An arginine on a loop of the target, flanked by a short helix and a neighboring histidine, brings positive charge to a site that also offers leucine, phenylalanine and methionine side chains. The target is a DUF4391 domain-containing protein from Coriobacteriales, and the binder is a nanobody of 121 residues.

Target sequence: MLGLPATTEVDRRLPKEAFYRHMEVDAATRRDLTGGVAAITVANSIKPVTTNIADGKTVHEILVLRIDPKGERVPERAVRLVSRATPNKAVIVDGGSGDIAICEEGRLLGARDVERLALNGFDLDMVWDSMLAQVALGEFDGHNVWARIDRREKIDGLRAEVSALDIKARKERQIVRKNELFAQMKKKQAELRRLEEE

Starting nanobody: QVQLVETGGGLVQPGGSLRLSCTASGFTVRHYGMHWVRQAPGKGLEWLSGIAGPEGTIFYADSVKGRFTISRDNAKNTLYLQMNSLQPDDTAVYFCAKSLLKYDADTADYWGQGTQVTVSS

A model of the two together, with the target as the first chain:
């Protein structure tokens, strides 16, 4: 899957019970898993013996898991549960949409319409950081990936706030309120320009 | 190559004890779910115990709780099963397994060849 080497292929369907038999799982998550997921398959295992990539200090195996949804999309709670059940790192593929998700450090990162992930790095720590960059940033370079993800999210958030304020100001009929919205928008625009220049 | 090699089986009298060892190569046992599973003559596989993750969370089947103790030595990359108060119905081939998921032996992807344990007077 994802253009990964044939030596990494596993293609093993897992029973849904494997994800809650020995884990505490709240009712909402159990409901989303049983009602929203048709199948869970380990597609690939990325580790030294399957890739000839050196072991990481913290990353020792990356599993690619396909979750086939019963509905339109894989439930977010199912993605989080499957990631928690994985011994090391997980890349989740929605079997319906082909969308990719990574749940790491409490954050859910995703990419749409990504057909391939490159194994970029000399060890699995570097490969994982590159995968985070590929999924969250659309970039192959994994250096300082979390700082770069944080900066991208701040920029995207400010752009959304500016857009929302512009729409709200254009609809506002009271001049004082309209001017207040423009002032807020200009402040966000200045902050956005500062971040984009760094 | 990933390998699991079980040792320590043998013949023991009822009420006796044995310690099984499983030495792993090609991966680090500390990072994975590791399990003991047995197969009695003419029977299916029976999961006995597992130990998972750096924190070393341990699980037992009810049939062996209190009699069997799972442990691991991360420095030797070795999994252990201490078996006490053995009875004739504990006679089986005992397998070590690595699972794909932290906690569930049904997701095992590598197995050892097994070691025979025979409990007989």
């Amino acid at each position: 899957m994802l253009g990964l080497p044939a030596t990494t292929e596993v293609d093993r369907r897992l029973p849904k019970e494997a994800f809650y038999r020995h884990m505490e799982v709240d009712a909402a998550t159990r409901r989303d898993l049983t009602g929203g997921v048709a199948a869970i398959t380990v597609a690939n295992s990325i580790k030294p013996v399957t890739t000839n990539i050196a072991d990481g200090k913290t990353v020792h195996e990356i599993l690619v898991l396909r979750i086939d949804p019963k509905g339109e999309r894989v439930p977010e709670r199912a993605v989080r549960l499957v990631s928690r059940a994985t011994p090391n790192k997980a890349v989740i593929v929605d079997g319906g949409s082909g969308d990719i998700a990574i749940c790491e450090e409490g954050r859910l990162l995703g990419a749409r319409d990504v057909e391939r992930l490159a194994l970029n790095g000399f060890d699995l720590d570097m490969v994982w950081d590159s995968m985070l960059a590929q999924v969250a940033l659309g970039e192959f370079d994994g250096h300082n990936v979390w700082a770069r993800i944080d900066r991208r999210e701040k920029i995207d958030g400010l752009r959304a706030e500016v857009s929302a304020l512009d729409i709200k100001a254009r609809k506002e009929r009271q001049i004082v309120r309209k001017n207040e919205l423009f002032a807020q928008m200009k402040k966000k625009q200045a902050e956005l320009r500062r971040l984009e220049e760094e | 190559q990933v390998q699991l090699v079980e040792t320590g089986g043998g013949l023991v009298q009822p009420g006796g004890s044995l310690r099984l060892s499983c030495t792993a190569s090609g991966f680090t046992v500390r990072h994975y779910g590791m399990h003991w599973v047995r197969q009695a003559p003419g029977k299916g596989l029976e999961w006995l115990s597992g130990i998972a993750g750096p924190e070393g969370t341990i699980f037992y089947a009810d049939s062996v709780k209190g009699r069997f103790t799972i442990s691991r030595d991360n420095a030797k990359n070795t999994l252990y099963l201490q078996m006490n108060s053995l009875q004739p119905d504990d006679t089986a081939v005992y397998f070590c397994a690595k699972s794909l998921l932290k906690y569930d032996a049904d997701t095992a992807d590598y197995w050892g060849q097994g070691t025979q344990v025979t409990v007989s007077s």

All structures and binding effects here are computed rather than measured, and may be mistaken. Numbering runs sequentially along each chain, not by an antibody scheme. The nanobody meets the target mainly through CDR3, helped by CDR1 and CDR2. Each mutant is made from, and compared with, the parent sequence, meaning the best design so far.

Q: What follows from L to H at position 100, in the binder's CDR3?

A: Computed binding goes down sharply. L100 only grazes target R12, L14, V42, L63 and P87, yet with histidine the nanobody cannot be placed reliably. These mostly nonpolar surroundings may suit leucine better than a polar ring. L100 stays.

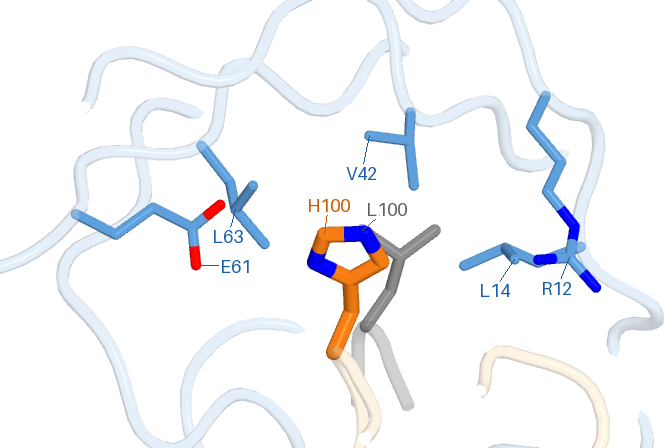
L to H at position 100, with the old side chain gray, the new one orange, and target R12, L14, V42, E61 and L63 blue. Only one of the repeated predictions is pictured each time, with dashes for its possible hydrogen bonds; the description keeps to bonds found in a majority of the models.

Q: How does D to Q at position 106, also in CDR3, compare?

A: Predicted binding is essentially unchanged. The salt bridge to target R21 becomes a hydrogen bond, while the backbone hydrogen bond to target R12 persists. This suggests the charge is dispensable here, but the parent sequence keeps D106.

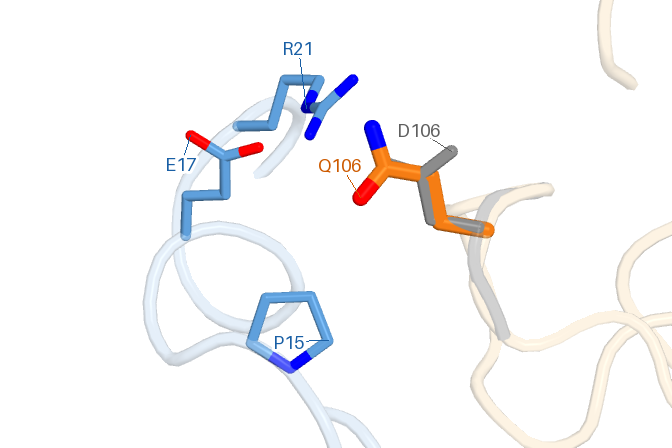
D to Q at position 106, beside target P15, E17 and R21.

Q: What does K to R at position 98, at the base of CDR3, do?

A: It is predicted to weaken binding. K98 lies near the similarly charged target K47, and the mutant's docking is uncertain. Arginine keeps the positive charge and adds bulk, which may be harder to accommodate. K98 remains.

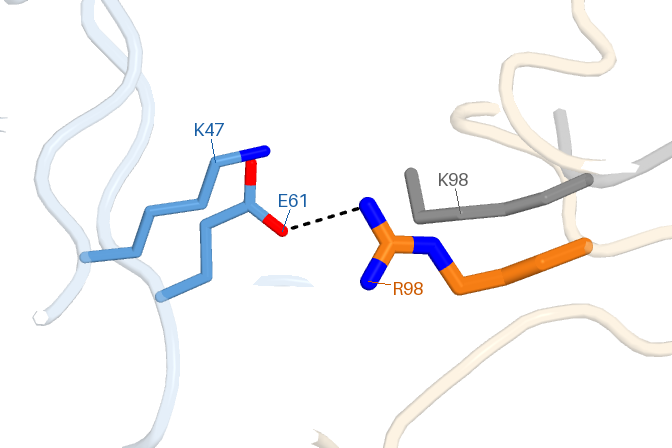
K to R at position 98, with target K47 and E61.

Q: What is the effect of Y to W at position 32, in CDR1?

A: The predicted effect is negative. Y32 rests against target E61 and P87, whereas tryptophan yields no dependable complex. The larger ring may not fit the same space, and tyrosine is retained.

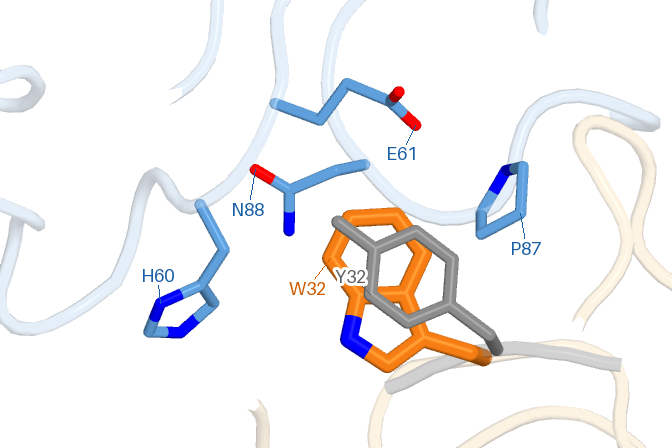
Y to W at position 32, near target H60, E61, P87 and N88.

Q: How does L to Q at position 100 fare?

A: This mutant is much less likely to bind, by the model. Leucine's light contacts around target L14, V42 and L63 give way to an uncertain arrangement. Glutamine is flexible, so polarity looks a likelier shared problem than histidine's ring shape. L100 is kept.

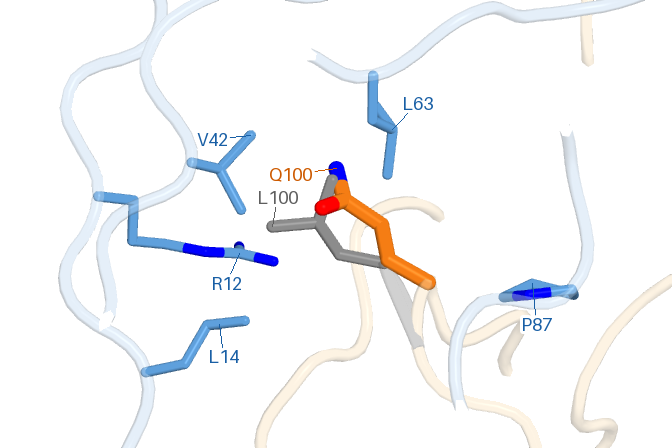
L to Q at position 100, among target R12, L14, V42, L63 and P87.

Q: What happens with Y to L at position 103, in CDR3?

A: Computed binding goes down. Y103 lies against target H22 and M23, and the leucine mutant has no well-defined position on the target. A broad ring may cover this surface better than a short, branched chain. The parent sequence stands.

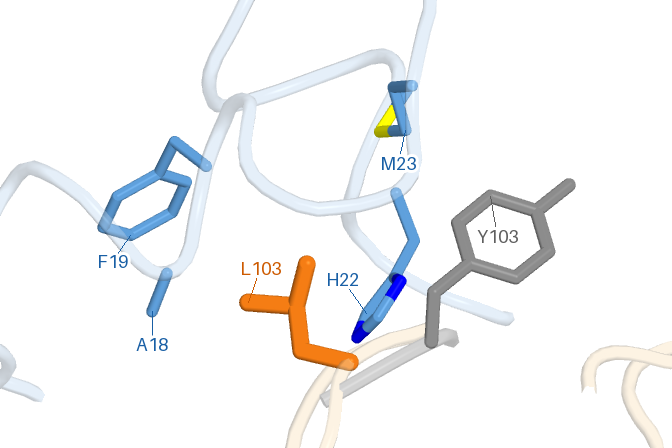
Y to L at position 103, with target A18, F19, H22 and M23.

Q: What about L to M at position 101, in the same loop?

A: The replacement is predicted to strengthen binding greatly. Leucine touches target L14, A18 and F19; methionine keeps L14 and F19, and its unbranched chain may settle more easily on this hydrophobic patch. Binder D104 takes over from Y103 in contacting target H22. Close like-charge pairings also disappear, between binder K98 and target K47 and between binder D109 and target E61, which may contribute. M101 enters the parent sequence.

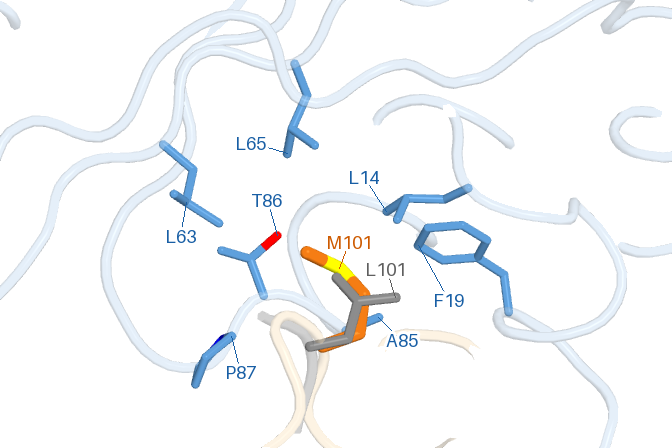
L to M at position 101, among target L14, F19, L63, L65 and T86.

Q: What comes of F to L at position 59, in CDR2?

A: Computed binding goes up. Both side chains lean on target H22, and binder M101 now also reaches target T86. The smaller residue may let CDR3 seat more closely. L59 is carried forward with M101.

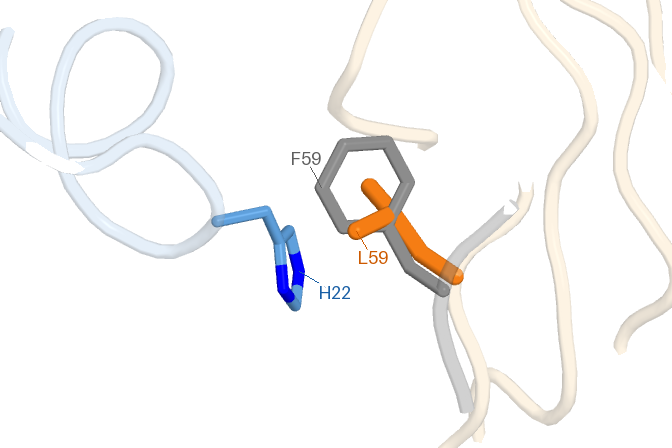
F to L at position 59, beside target H22.

Q: How does D to K at position 104, in CDR3, affect binding?

A: The predicted effect is strongly negative. D104 forms a salt bridge with target R21 and nestles against target A18 and H22. Lysine gives no trustworthy placement, plausibly because it turns attraction to the arginine into repulsion. D104 stays.

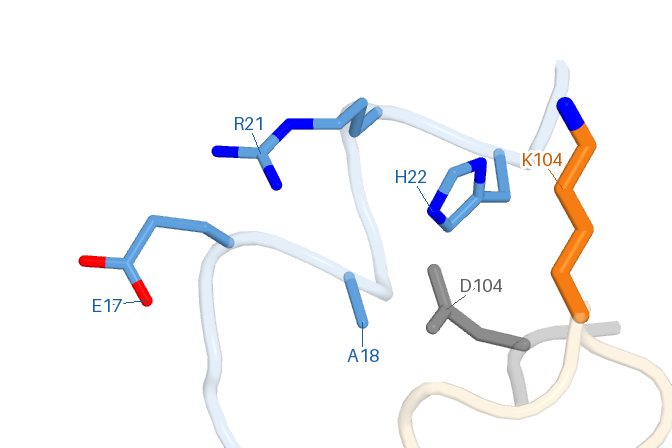
D to K at position 104, with target E17, A18, R21 and H22.

Q: What does L to D at position 100 do?

A: It is predicted to weaken binding severely. In this parent sequence L100 rests on target R12, but offering that arginine an acid leaves the complex unresolved. A charge probably suits the nearby nonpolar residues poorly, so leucine remains.

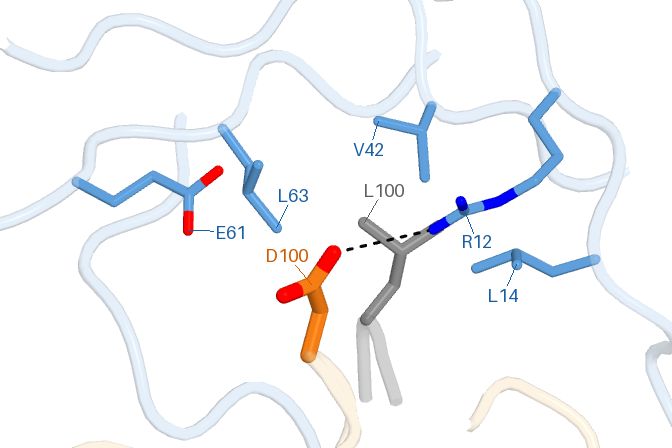
L to D at position 100, near target R12, L14, V42, E61 and L63.

Q: How does Y to H at position 103 turn out?

A: Computed binding drops steeply. Histidine still touches target M23, as tyrosine does, but binder Y32 loses target P87 and binder L100 loses target R12. The larger ring may help position the surrounding loops. Y103 is retained.

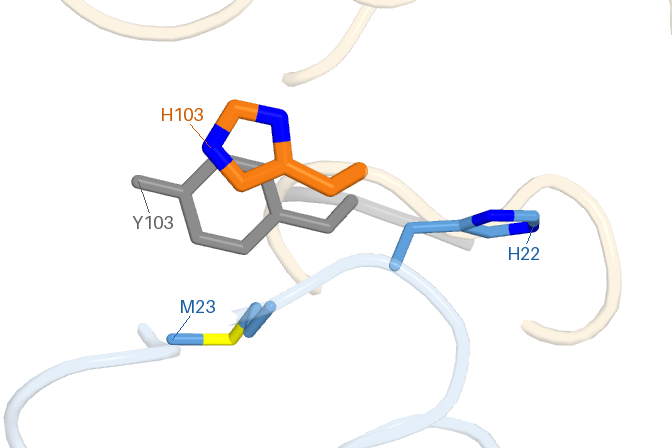
Y to H at position 103, beside target H22 and M23.

Q: What follows from K to V at position 102, in CDR3?

A: By the model, the mutant is far less likely to bind. K102 hydrogen-bonds to the backbone of target R84, pairs backbone to backbone with target A85, and lies along A85, T86 and P87. The valine mutant docks unconvincingly, perhaps because it lacks lysine's reach and polar tip. K102 is kept.

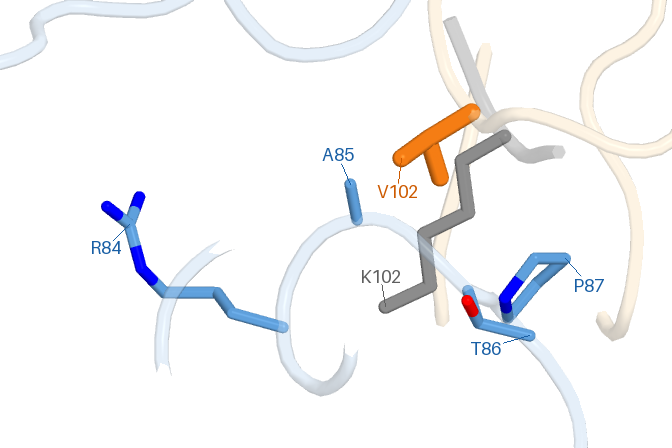
K to V at position 102, with target R84, A85, T86 and P87.

Q: What is the effect of D to N at position 104?

A: The predicted effect is large and negative. Asparagine is about the size of aspartate, yet the contacts with target A18, R21 and H22 give way to an uncertain complex. This points to the negative charge as the important feature, and D104 remains.

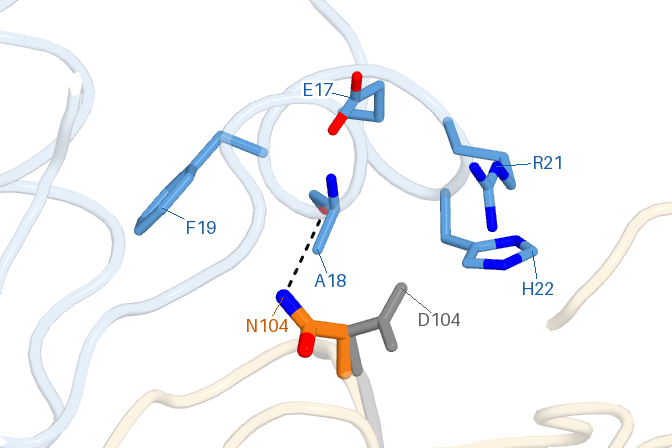
D to N at position 104, near target E17, A18, F19, R21 and H22.

Q: With M101 and L59 present, what does Y to L at position 103 do?

A: Computed binding goes far down. Tyrosine now contacts only target M23, but leucine again leaves the nanobody without a reliable placement. The penalty is greater than before, which the direct contacts do not explain. The parent sequence is unchanged.

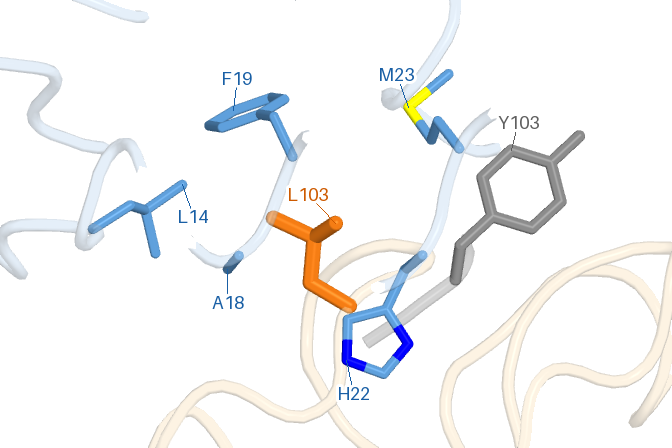
Y to L at position 103, among target L14, A18, F19, H22 and M23.

Q: How does D to A at position 106 fare?

A: This mutant is more likely to bind, by the model. Alanine gives up the salt bridge to target R21 but keeps the backbone hydrogen bond to target R12. Meanwhile binder Y103 gains contact with target A85, and binder D104 gains a hydrogen bond to target H22. A small side chain may let the loop settle better. A106 joins the parent sequence.

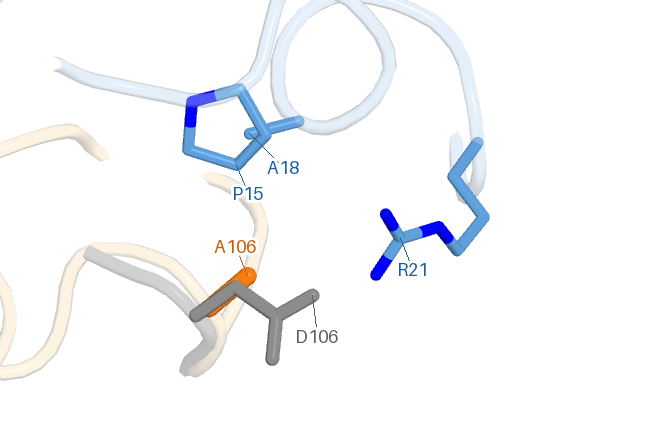
D to A at position 106, with target P15, A18 and R21.

Q: What happens with H to T at position 31, in CDR1?

A: The replacement is predicted to weaken binding markedly. Both residues touch target H60, but the backbone hydrogen bond to target N88 is lost with threonine. Its branching close to the main chain may shift the loop. H31 stays.

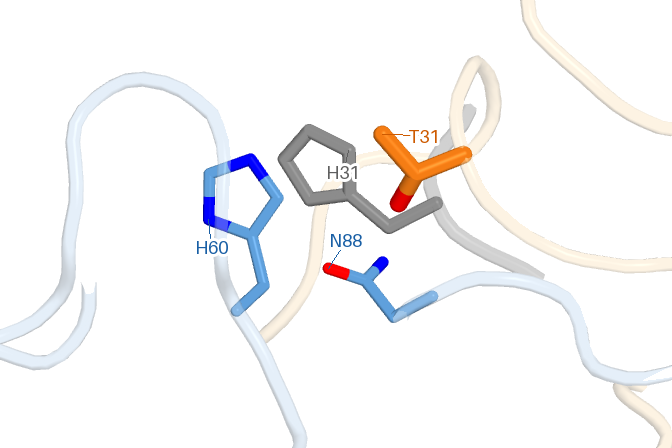
H to T at position 31, beside target H60 and N88.

Q: What comes of D to V at position 104?

A: Computed binding goes down a long way. Valine contacts target A18 and F19 but loses the salt bridge to R21 and the hydrogen bond and packing with H22. Binder M101 gains target A85, while binder H31, L100 and Y103 lose their links to target N88, R12 and A85, respectively. Nonpolar packing apparently cannot replace the acid, so D104 is kept.

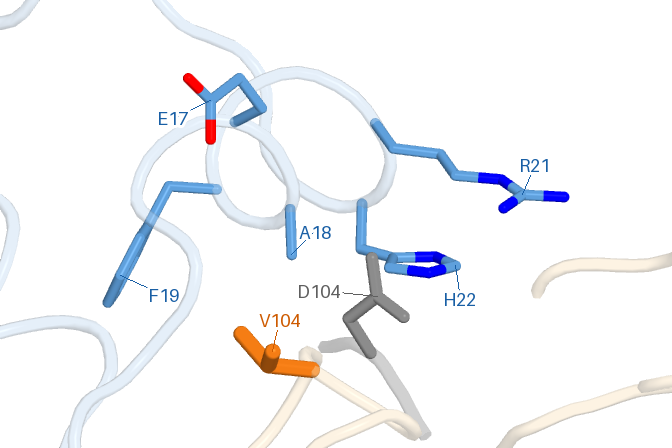
D to V at position 104, with target E17, A18, F19, R21 and H22.

The best design overall combines F to L at position 59, L to M at position 101 and D to A at position 106. It is predicted to bind far better than the starting nanobody, and its interface is modelled with confidence.

Final nanobody: QVQLVETGGGLVQPGGSLRLSCTASGFTVRHYGMHWVRQAPGKGLEWLSGIAGPEGTILYADSVKGRFTISRDNAKNTLYLQMNSLQPDDTAVYFCAKSLMKYDAATADYWGQGTQVTVSS

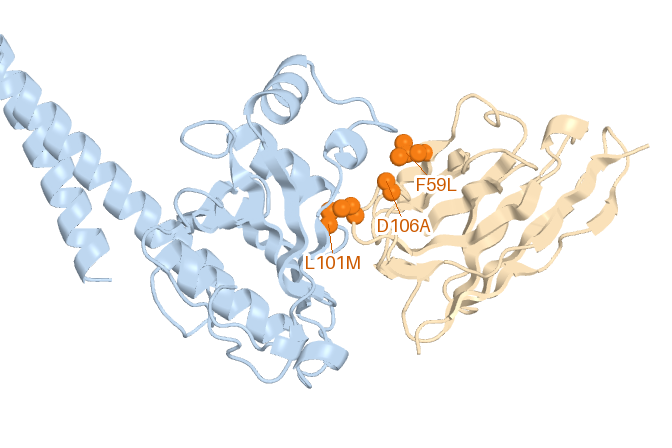
The whole final complex, with the target pale blue, the binder pale orange and the side chains that differ from the start as orange spheres.

For this target, the predictions favor a CDR3 that combines nonpolar packing with a well-placed acid. They prefer leucine at position 100, flexible methionine at 101 against target L14, F19, L65 and T86, lysine at 102 along target R84 to P87, and tyrosine at 103 against target M23 and A85. Aspartate at 104 supplies the charge facing target R21, while 106, which holds target R12 through its backbone, does best as alanine among the residues tried. Outside CDR3, binder H31 and Y32 cover target H60, E61, P87 and N88, and binder L59 joins framework W47 against target H22.

The predictions argue against polar or charged residues at 100, any loss of the acid at 104, shorter side chains at 31, 102 and 103, and added bulk at 32 or 98, though several of these preferences rest on a single replacement.